# Nanobody mutations at a strand and helix of an HPr family protein

The site on this HPr family phosphocarrier protein posed a mixed chemical problem. Small nonpolar side chains lay among lysine, arginine and glutamate, on a surface built from strands and a neighboring helix. A binder had to cover the nonpolar parts while leaving the polar groups either in water or paired with a suitable partner.

Target sequence: MTEKTVVIGSSLDARQAALFVQTASKFDCNIQVAIGDKKINAKSIMGTIALGIVEGQTAVITADGRDEGNAAEELCRLLA

Starting nanobody (VHH): EVQLVESGGGLVQPGGSLRLSCAASGFISRILAVGWFRQAPGQEREFVALILWRDGSTDYSDSAKGRFTISRDNAKNTVYLQMNSLKPEDTGVYFCAAARFMSNGRGVSDYDYWGQGTQVTVSS

Modelled complex:
Amino acid sequence: MTEKTVVIGSSLDARQAALFVQTASKFDCNIQVAIGDKKINAKSIMGTIALGIVEGQTAVITADGRDEGNAAEELCRLLA
Amino acid sequence: EVQLVESGGGLVQPGGSLRLSCAASGFISRILAVGWFRQAPGQEREFVALILWRDGSTDYSDSAKGRFTISRDNAKNTVYLQMNSLKPEDTGVYFCAAARFMSNGRGVSDYDYWGQGTQVTVSS
Repeated sequence: MTEKTVVIGSSLDARQAALFVQTASKFDCNIQVAIGDKKINAKSIMGTIALGIVEGQTAVITADGRDEGNAAEELCRLLA
Repeated sequence: EVQLVESGGGLVQPGGSLRLSCAASGFISRILAVGWFRQAPGQEREFVALILWRDGSTDYSDSAKGRFTISRDNAKNTVYLQMNSLKPEDTGVYFCAAARFMSNGRGVSDYDYWGQGTQVTVSS
């Protein structure tokens, strides 16, 4: 399991949320995004939109599985 | 782009003190943490301390704990490392570094931006 913390560099609109989910779906691992008490599956478009990813928030990416290291790094790079 | 400039290094006797400064400029709004690392000749860069940019939480290596204090001046975008009770083993080049994302902040691979370093020499 790999866990990384990132400060959100810019808010995600619907298109950017779709790109985020598409990117997360490439990886063979379970991926969670947490902001405060809210946690969602990074491979769920509905979850990602509902989370409301906004510039300046602190997010924690947790990846668990075969591709966990690459997934966490690439997703943090997208959000930073 | 983030630029980091260290200053405050020098020659000091054992038991002495130095305060290092790390001035951050550029696109600093995305920084998660600033850390200090040090490197003795022929050695890898070693974690010393970090501070989280937003809430000021800190973490220290075992060798720094109790002797060194990392702090931040929000008005000047400057991070300090106060080094007390210096020992010859503390000799090396000290680098500040900034991370946009990180695991625990103790590894060099967590940091994207690095200063040029400042020399600290602890000798009689």

All structures and effects described here came from comparing computed models of the complex, and none was measured. Residues were numbered sequentially along each chain, without an antibody numbering scheme. Every mutation was in the nanobody, and each design was compared with the baseline, meaning the best design up to that point.

## 1. M102H

The predicted effect of M102H, in CDR3, was negative. M102 had formed a backbone-to-backbone hydrogen bond with target T5, whereas the histidine variant could not be placed reliably on the target. Histidine has the same backbone groups, so that bond alone did not explain the loss. The more polar ring may have suited the local loop shape less well. Methionine stayed.

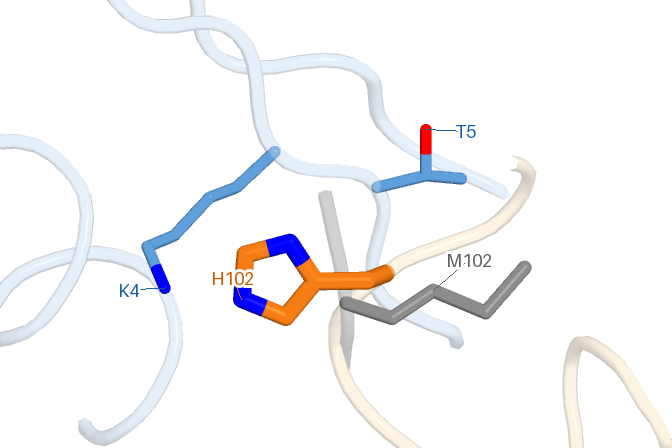
Close-up of M102H with target K4 and T5, showing the old side chain in gray, the new one in orange and target residues in blue. Each close-up shows one of several predicted models, with close polar atoms joined by dashes; the text follows the consensus of the predictions, so the two can differ.

## 2. R54Y

R54Y, in CDR2, scored below the baseline. Arginine had donated a hydrogen bond to the backbone of target G56, and with tyrosine the binding geometry became uncertain. A long, flexible side chain tipped with donors is well suited to reaching a backbone carbonyl, and a rigid phenol probably could not reproduce that approach. R54 was retained.

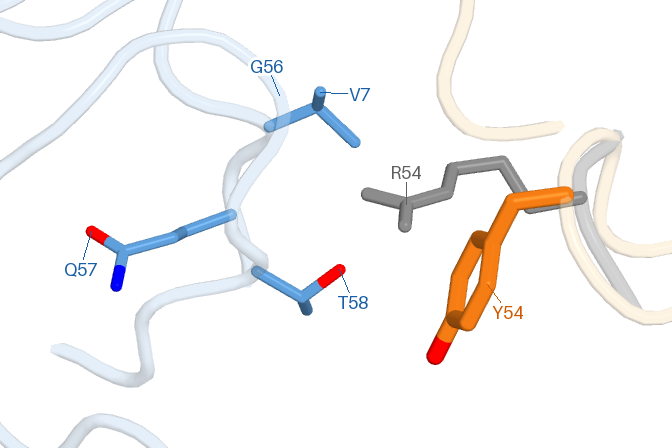
R54Y shown with target V7, G56, Q57 and T58.

## 3. L32N

In CDR1, L32N was predicted to diminish binding. Leucine had rested against target T5 and V7, strand residues whose methyl groups offered a small nonpolar patch. No dependable arrangement emerged for asparagine. Its amide is costly to remove from water without a hydrogen-bond partner, which may have made it a poor cover for this patch. The mutation was dropped.

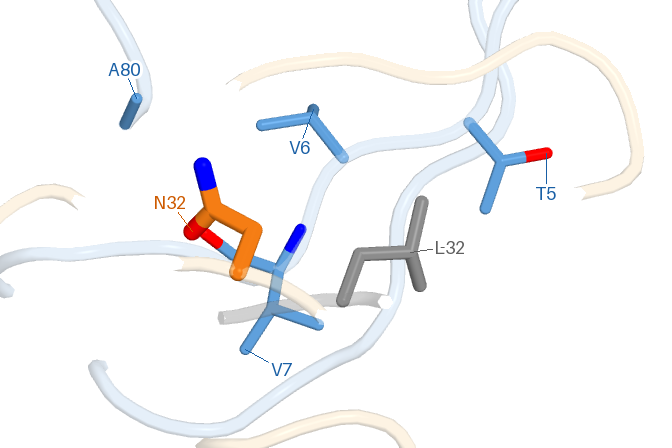
L32N shown with target T5, V6, V7 and A80.

## 4. R100H

The CDR3 mutation R100H was predicted to destabilize the complex. R100 had sat close to target R77, placing like charges together, and the histidine variant gave no trustworthy pose. A mostly neutral histidine might have been expected to ease the repulsion, so this contact did not account for the result. The starting design remained the baseline.

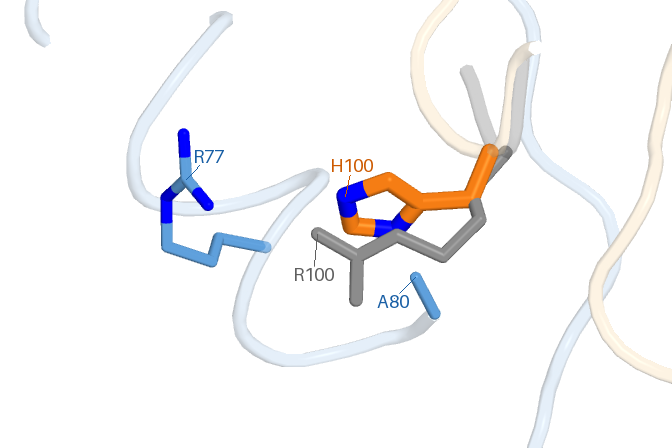
R100H laid onto the earlier design's pose, with target R77 and A80.

## 5. D110E

D110E, in CDR3, had a positive predicted effect and entered the baseline. Aspartate had only grazed target K4, and glutamate held no persistent contact with the target. New contacts appeared elsewhere in the loop: binder F101 now packed against target E73, and binder S103 formed a hydrogen bond to the backbone of target E3. Lengthening the side chain while keeping its charge may therefore have acted indirectly, by adjusting how CDR3 sat.

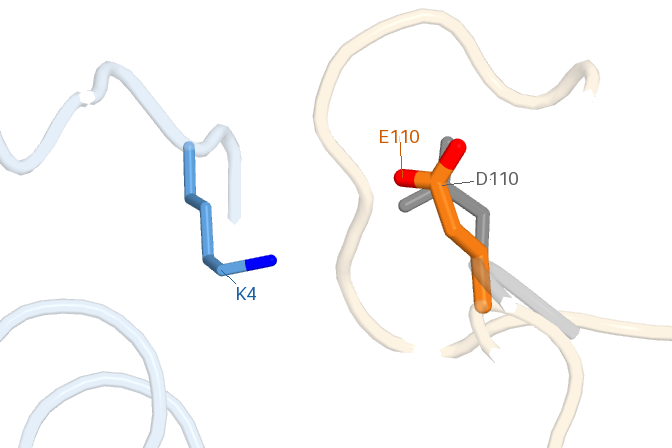
D110E shown with target K4.

## 6. F101D

F101D, in CDR3, scored far below the new baseline. The phenyl ring had lain against target V6, E73, C76, R77 and A80, spanning strand and helix. With aspartate, the model found no convincing placement. The mutation removed a broad nonpolar surface and would have put a negative charge near target E73, and either could have contributed. It was not kept.

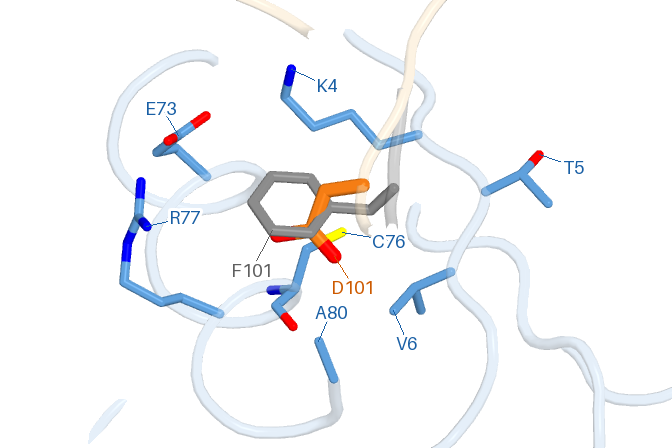
F101D laid onto the earlier design's pose, with target residues including V6, E73, C76 and R77.

## 7. F101M

F101M was predicted to diminish binding sharply. The ring's packing between target V6 and the helix gave way to a poorly defined complex. Because methionine is also nonpolar and fairly large, the result suggested that hydrophobicity alone was insufficient, and that the flat, rigid shape of the ring mattered. The baseline was unchanged.

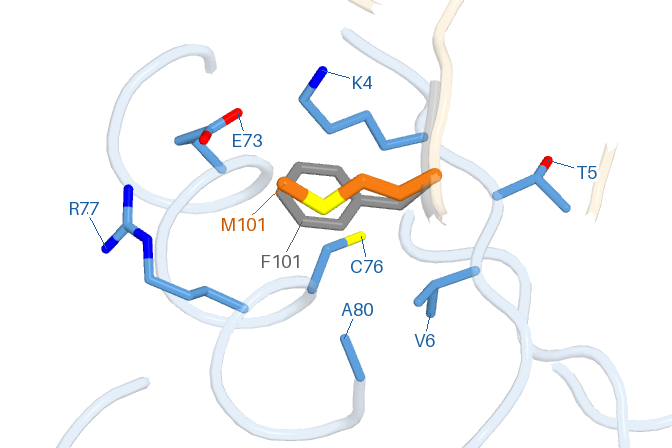
F101M shown with target residues including V6, C76, R77 and A80.

## 8. F101N

For F101N, the predicted effect was strongly negative. Where phenylalanine had bridged strand and helix, asparagine yielded no pose firm enough to interpret. It is close to aspartate in size but neutral, so charge was unlikely to be the whole explanation for F101D. Loss of the ring was the common feature, and this mutation was also set aside.

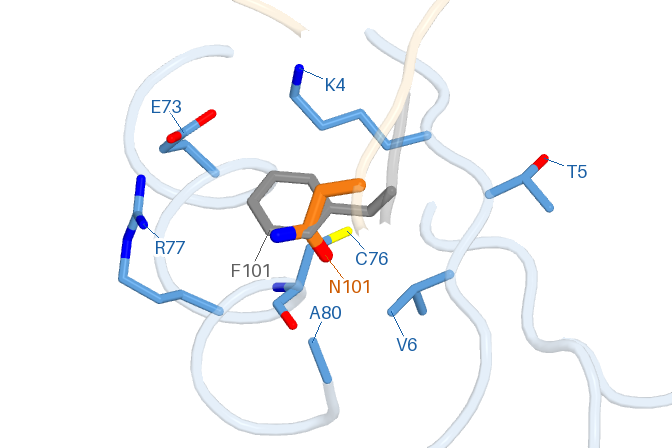
F101N laid onto the earlier design's pose, with target residues including V6, E73, C76 and R77.

## 9. G107S

G107S, in CDR3, was predicted to stabilize the complex and was carried forward with D110E. Neither glycine nor serine made lasting contact with the target, so the contacts offered no explanation. Serine allows fewer backbone conformations than glycine and might have helped hold the loop in a shape suited to binding.

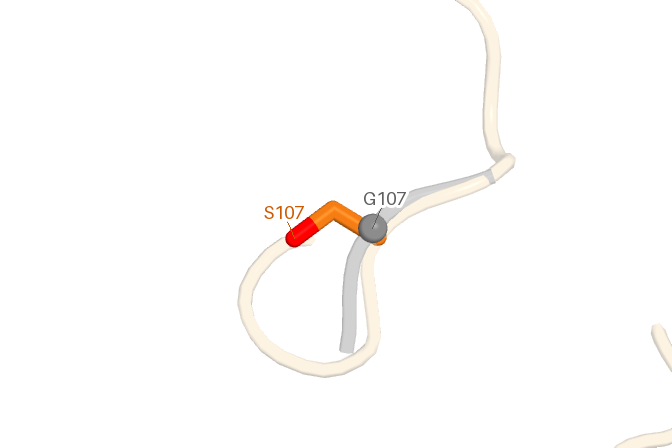
Close-up of G107S, with no target residue near enough to be drawn.

## 10. F101Y

F101Y was predicted to boost binding and joined D110E + G107S in the baseline. Tyrosine preserved the packing against target V6, E73, C76, R77 and A80 and added a hydrogen bond to target E73. The gain plausibly came from matching both sides of the site's chemistry, with the ring covering nonpolar surface and the hydroxyl meeting a polar partner.

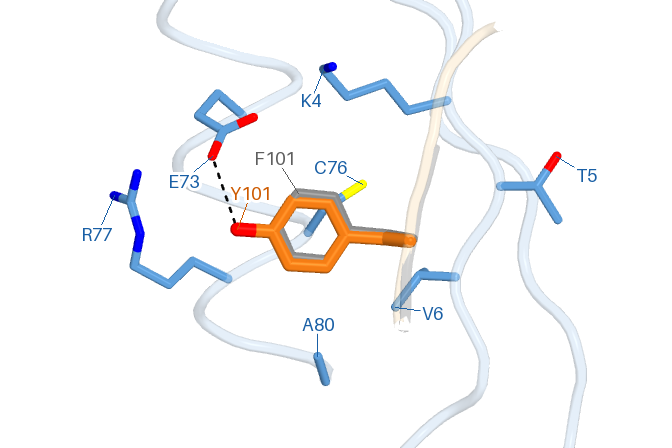
F101Y shown with target residues including V6, E73, C76, R77 and A80.

## 11. Y101N

Y101N scored far below this baseline. Tyrosine had supplied both broad packing and the bond to target E73, while the asparagine variant had no reliable binding mode. An amide can also donate hydrogen bonds, but this one was probably too short to reach the same partner or fill the space left by the ring. Tyrosine stayed.

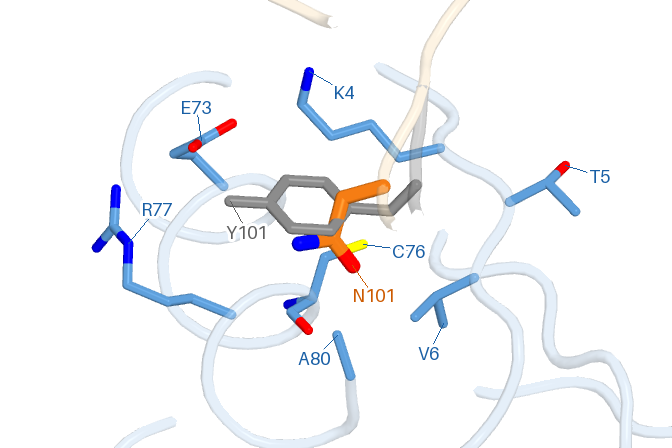
Y101N laid onto the earlier design's pose, with target residues including V6, E73, C76 and R77.

## 12. Y101H

Y101H was predicted to destabilize the complex severely. The tyrosine contacts with strand and helix were replaced by an uncertain placement. Histidine is aromatic and can form hydrogen bonds, but its ring is smaller and more polar. The site thus appeared to prefer the larger, less polar ring shared by phenylalanine and tyrosine, and histidine was not adopted.

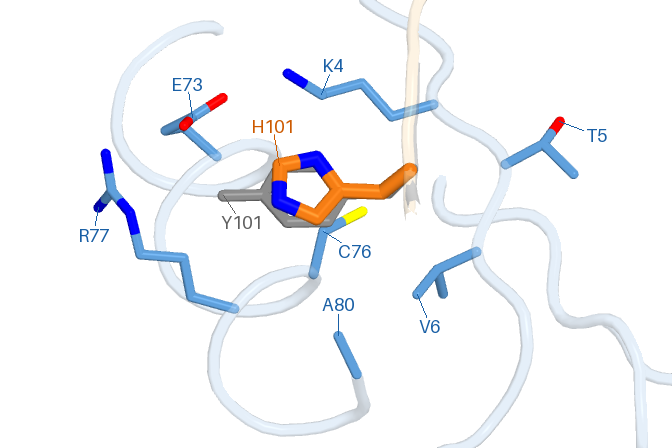
Y101H shown with target residues including V6, E73, C76 and R77.

## 13. M102F

M102F had a large negative predicted effect. Methionine had maintained its backbone pairing with target T5, and the phenylalanine variant could not be positioned with confidence. As with M102H, the backbone bond did not explain a side-chain preference. Since both a polar and a nonpolar ring lost ground, a slender, flexible chain may have fitted better beside the strand. M102 was kept.

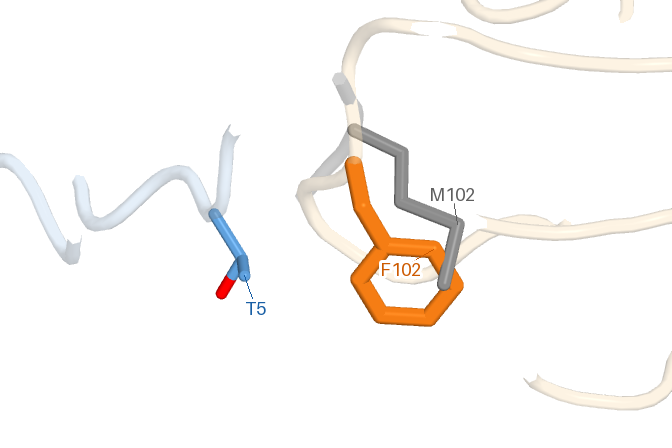
M102F laid onto the earlier design's pose, with target T5.

## 14. R30I

R30I, in CDR1, was predicted to diminish binding greatly. Arginine had lain against target G9, in a loop, and formed a hydrogen bond to its backbone. Isoleucine lost those interactions and only brushed target V7. Glycine leaves its backbone accessible, and a short hydrocarbon side chain likely lacked both the reach and the donor needed to use it. R30 remained.

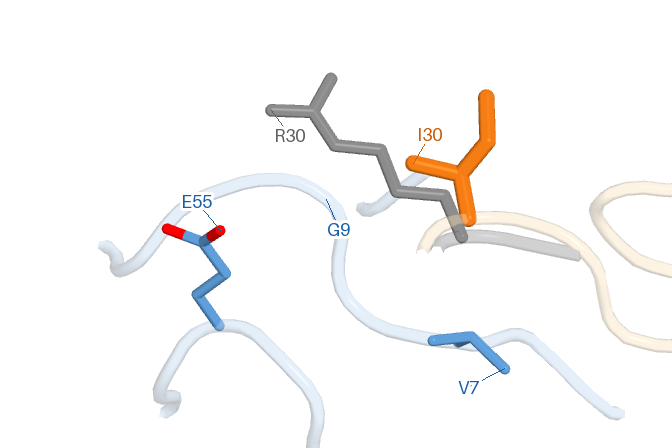
R30I shown with target V7, G9 and E55.

## 15. Y101M

The Y101M design scored far below the baseline. Methionine still packed against target V6, C76 and R77 and also reached target K4, but it lost the contacts with target E73 and A80, including the hydrogen bond. Neighboring binder R100 also lost its packing against target A80. Together with F101M, this suggested that a flexible chain covered the site less effectively than the ring. The mutation was discarded.

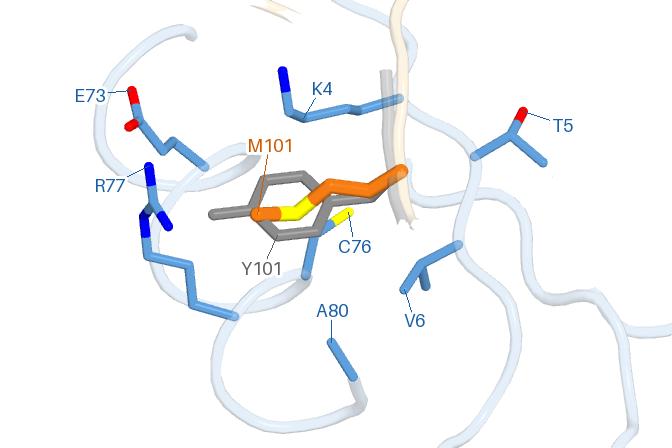
Y101M shown with target residues including K4, V6, E73, C76, R77 and A80.

## 16. L32I

The predicted effect of L32I was strongly negative. Leucine had covered target T5 and V7, whereas its isomer produced no well-defined complex. Isoleucine has the same size and similar hydrophobicity but branches closer to the backbone, so the loss pointed to a requirement for shape, either at the patch or within CDR1. Leucine was retained.

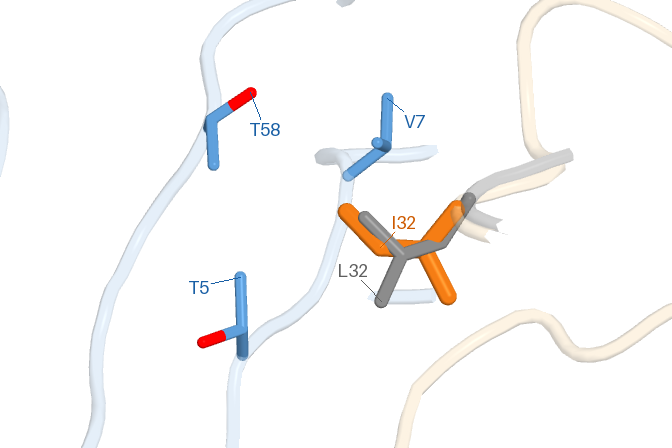
L32I shown with target T5, V7 and T58.

## The best design and what the target favored

The best design was number 10, carrying D110E + G107S + F101Y. It scored far above the starting design, and its interface was predicted with moderate confidence.

Final sequence: EVQLVESGGGLVQPGGSLRLSCAASGFISRILAVGWFRQAPGQEREFVALILWRDGSTDYSDSAKGRFTISRDNAKNTVYLQMNSLKPEDTGVYFCAAARYMSNGRSVSEYDYWGQGTQVTVSS

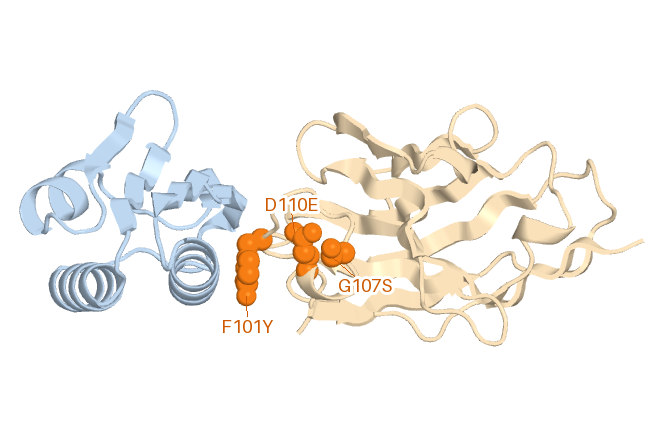
The whole final complex, with the target in pale blue, the binder in pale orange and the side chains that differ from the start as orange spheres.

The predictions favored a CDR3 that ran along the target strand, with the backbones of binder R100 and M102 bonded to those of target V7 and T5, and binder S103 bonded to target K4 and the backbone of target E3. At binder position 101 they favored a six-membered aromatic ring between strand and helix, preferably tyrosine with its bond to target E73. Around this core, they preferred leucine at 32 against target T5 and V7, and long hydrogen-bond donors, the arginines at 30 and 54, at the backbones of target G9 and G56. Serine at 107 and glutamate at 110 were favored without steady target contacts of their own.

The changes to avoid, by these predictions, were small polar residues, histidine or methionine at 101, rings at 102, asparagine or isoleucine at 32, and the tested replacements of the arginines at 30, 54 and 100. Shape and reach appeared to matter alongside polarity, since even swaps between nonpolar residues carried large predicted costs.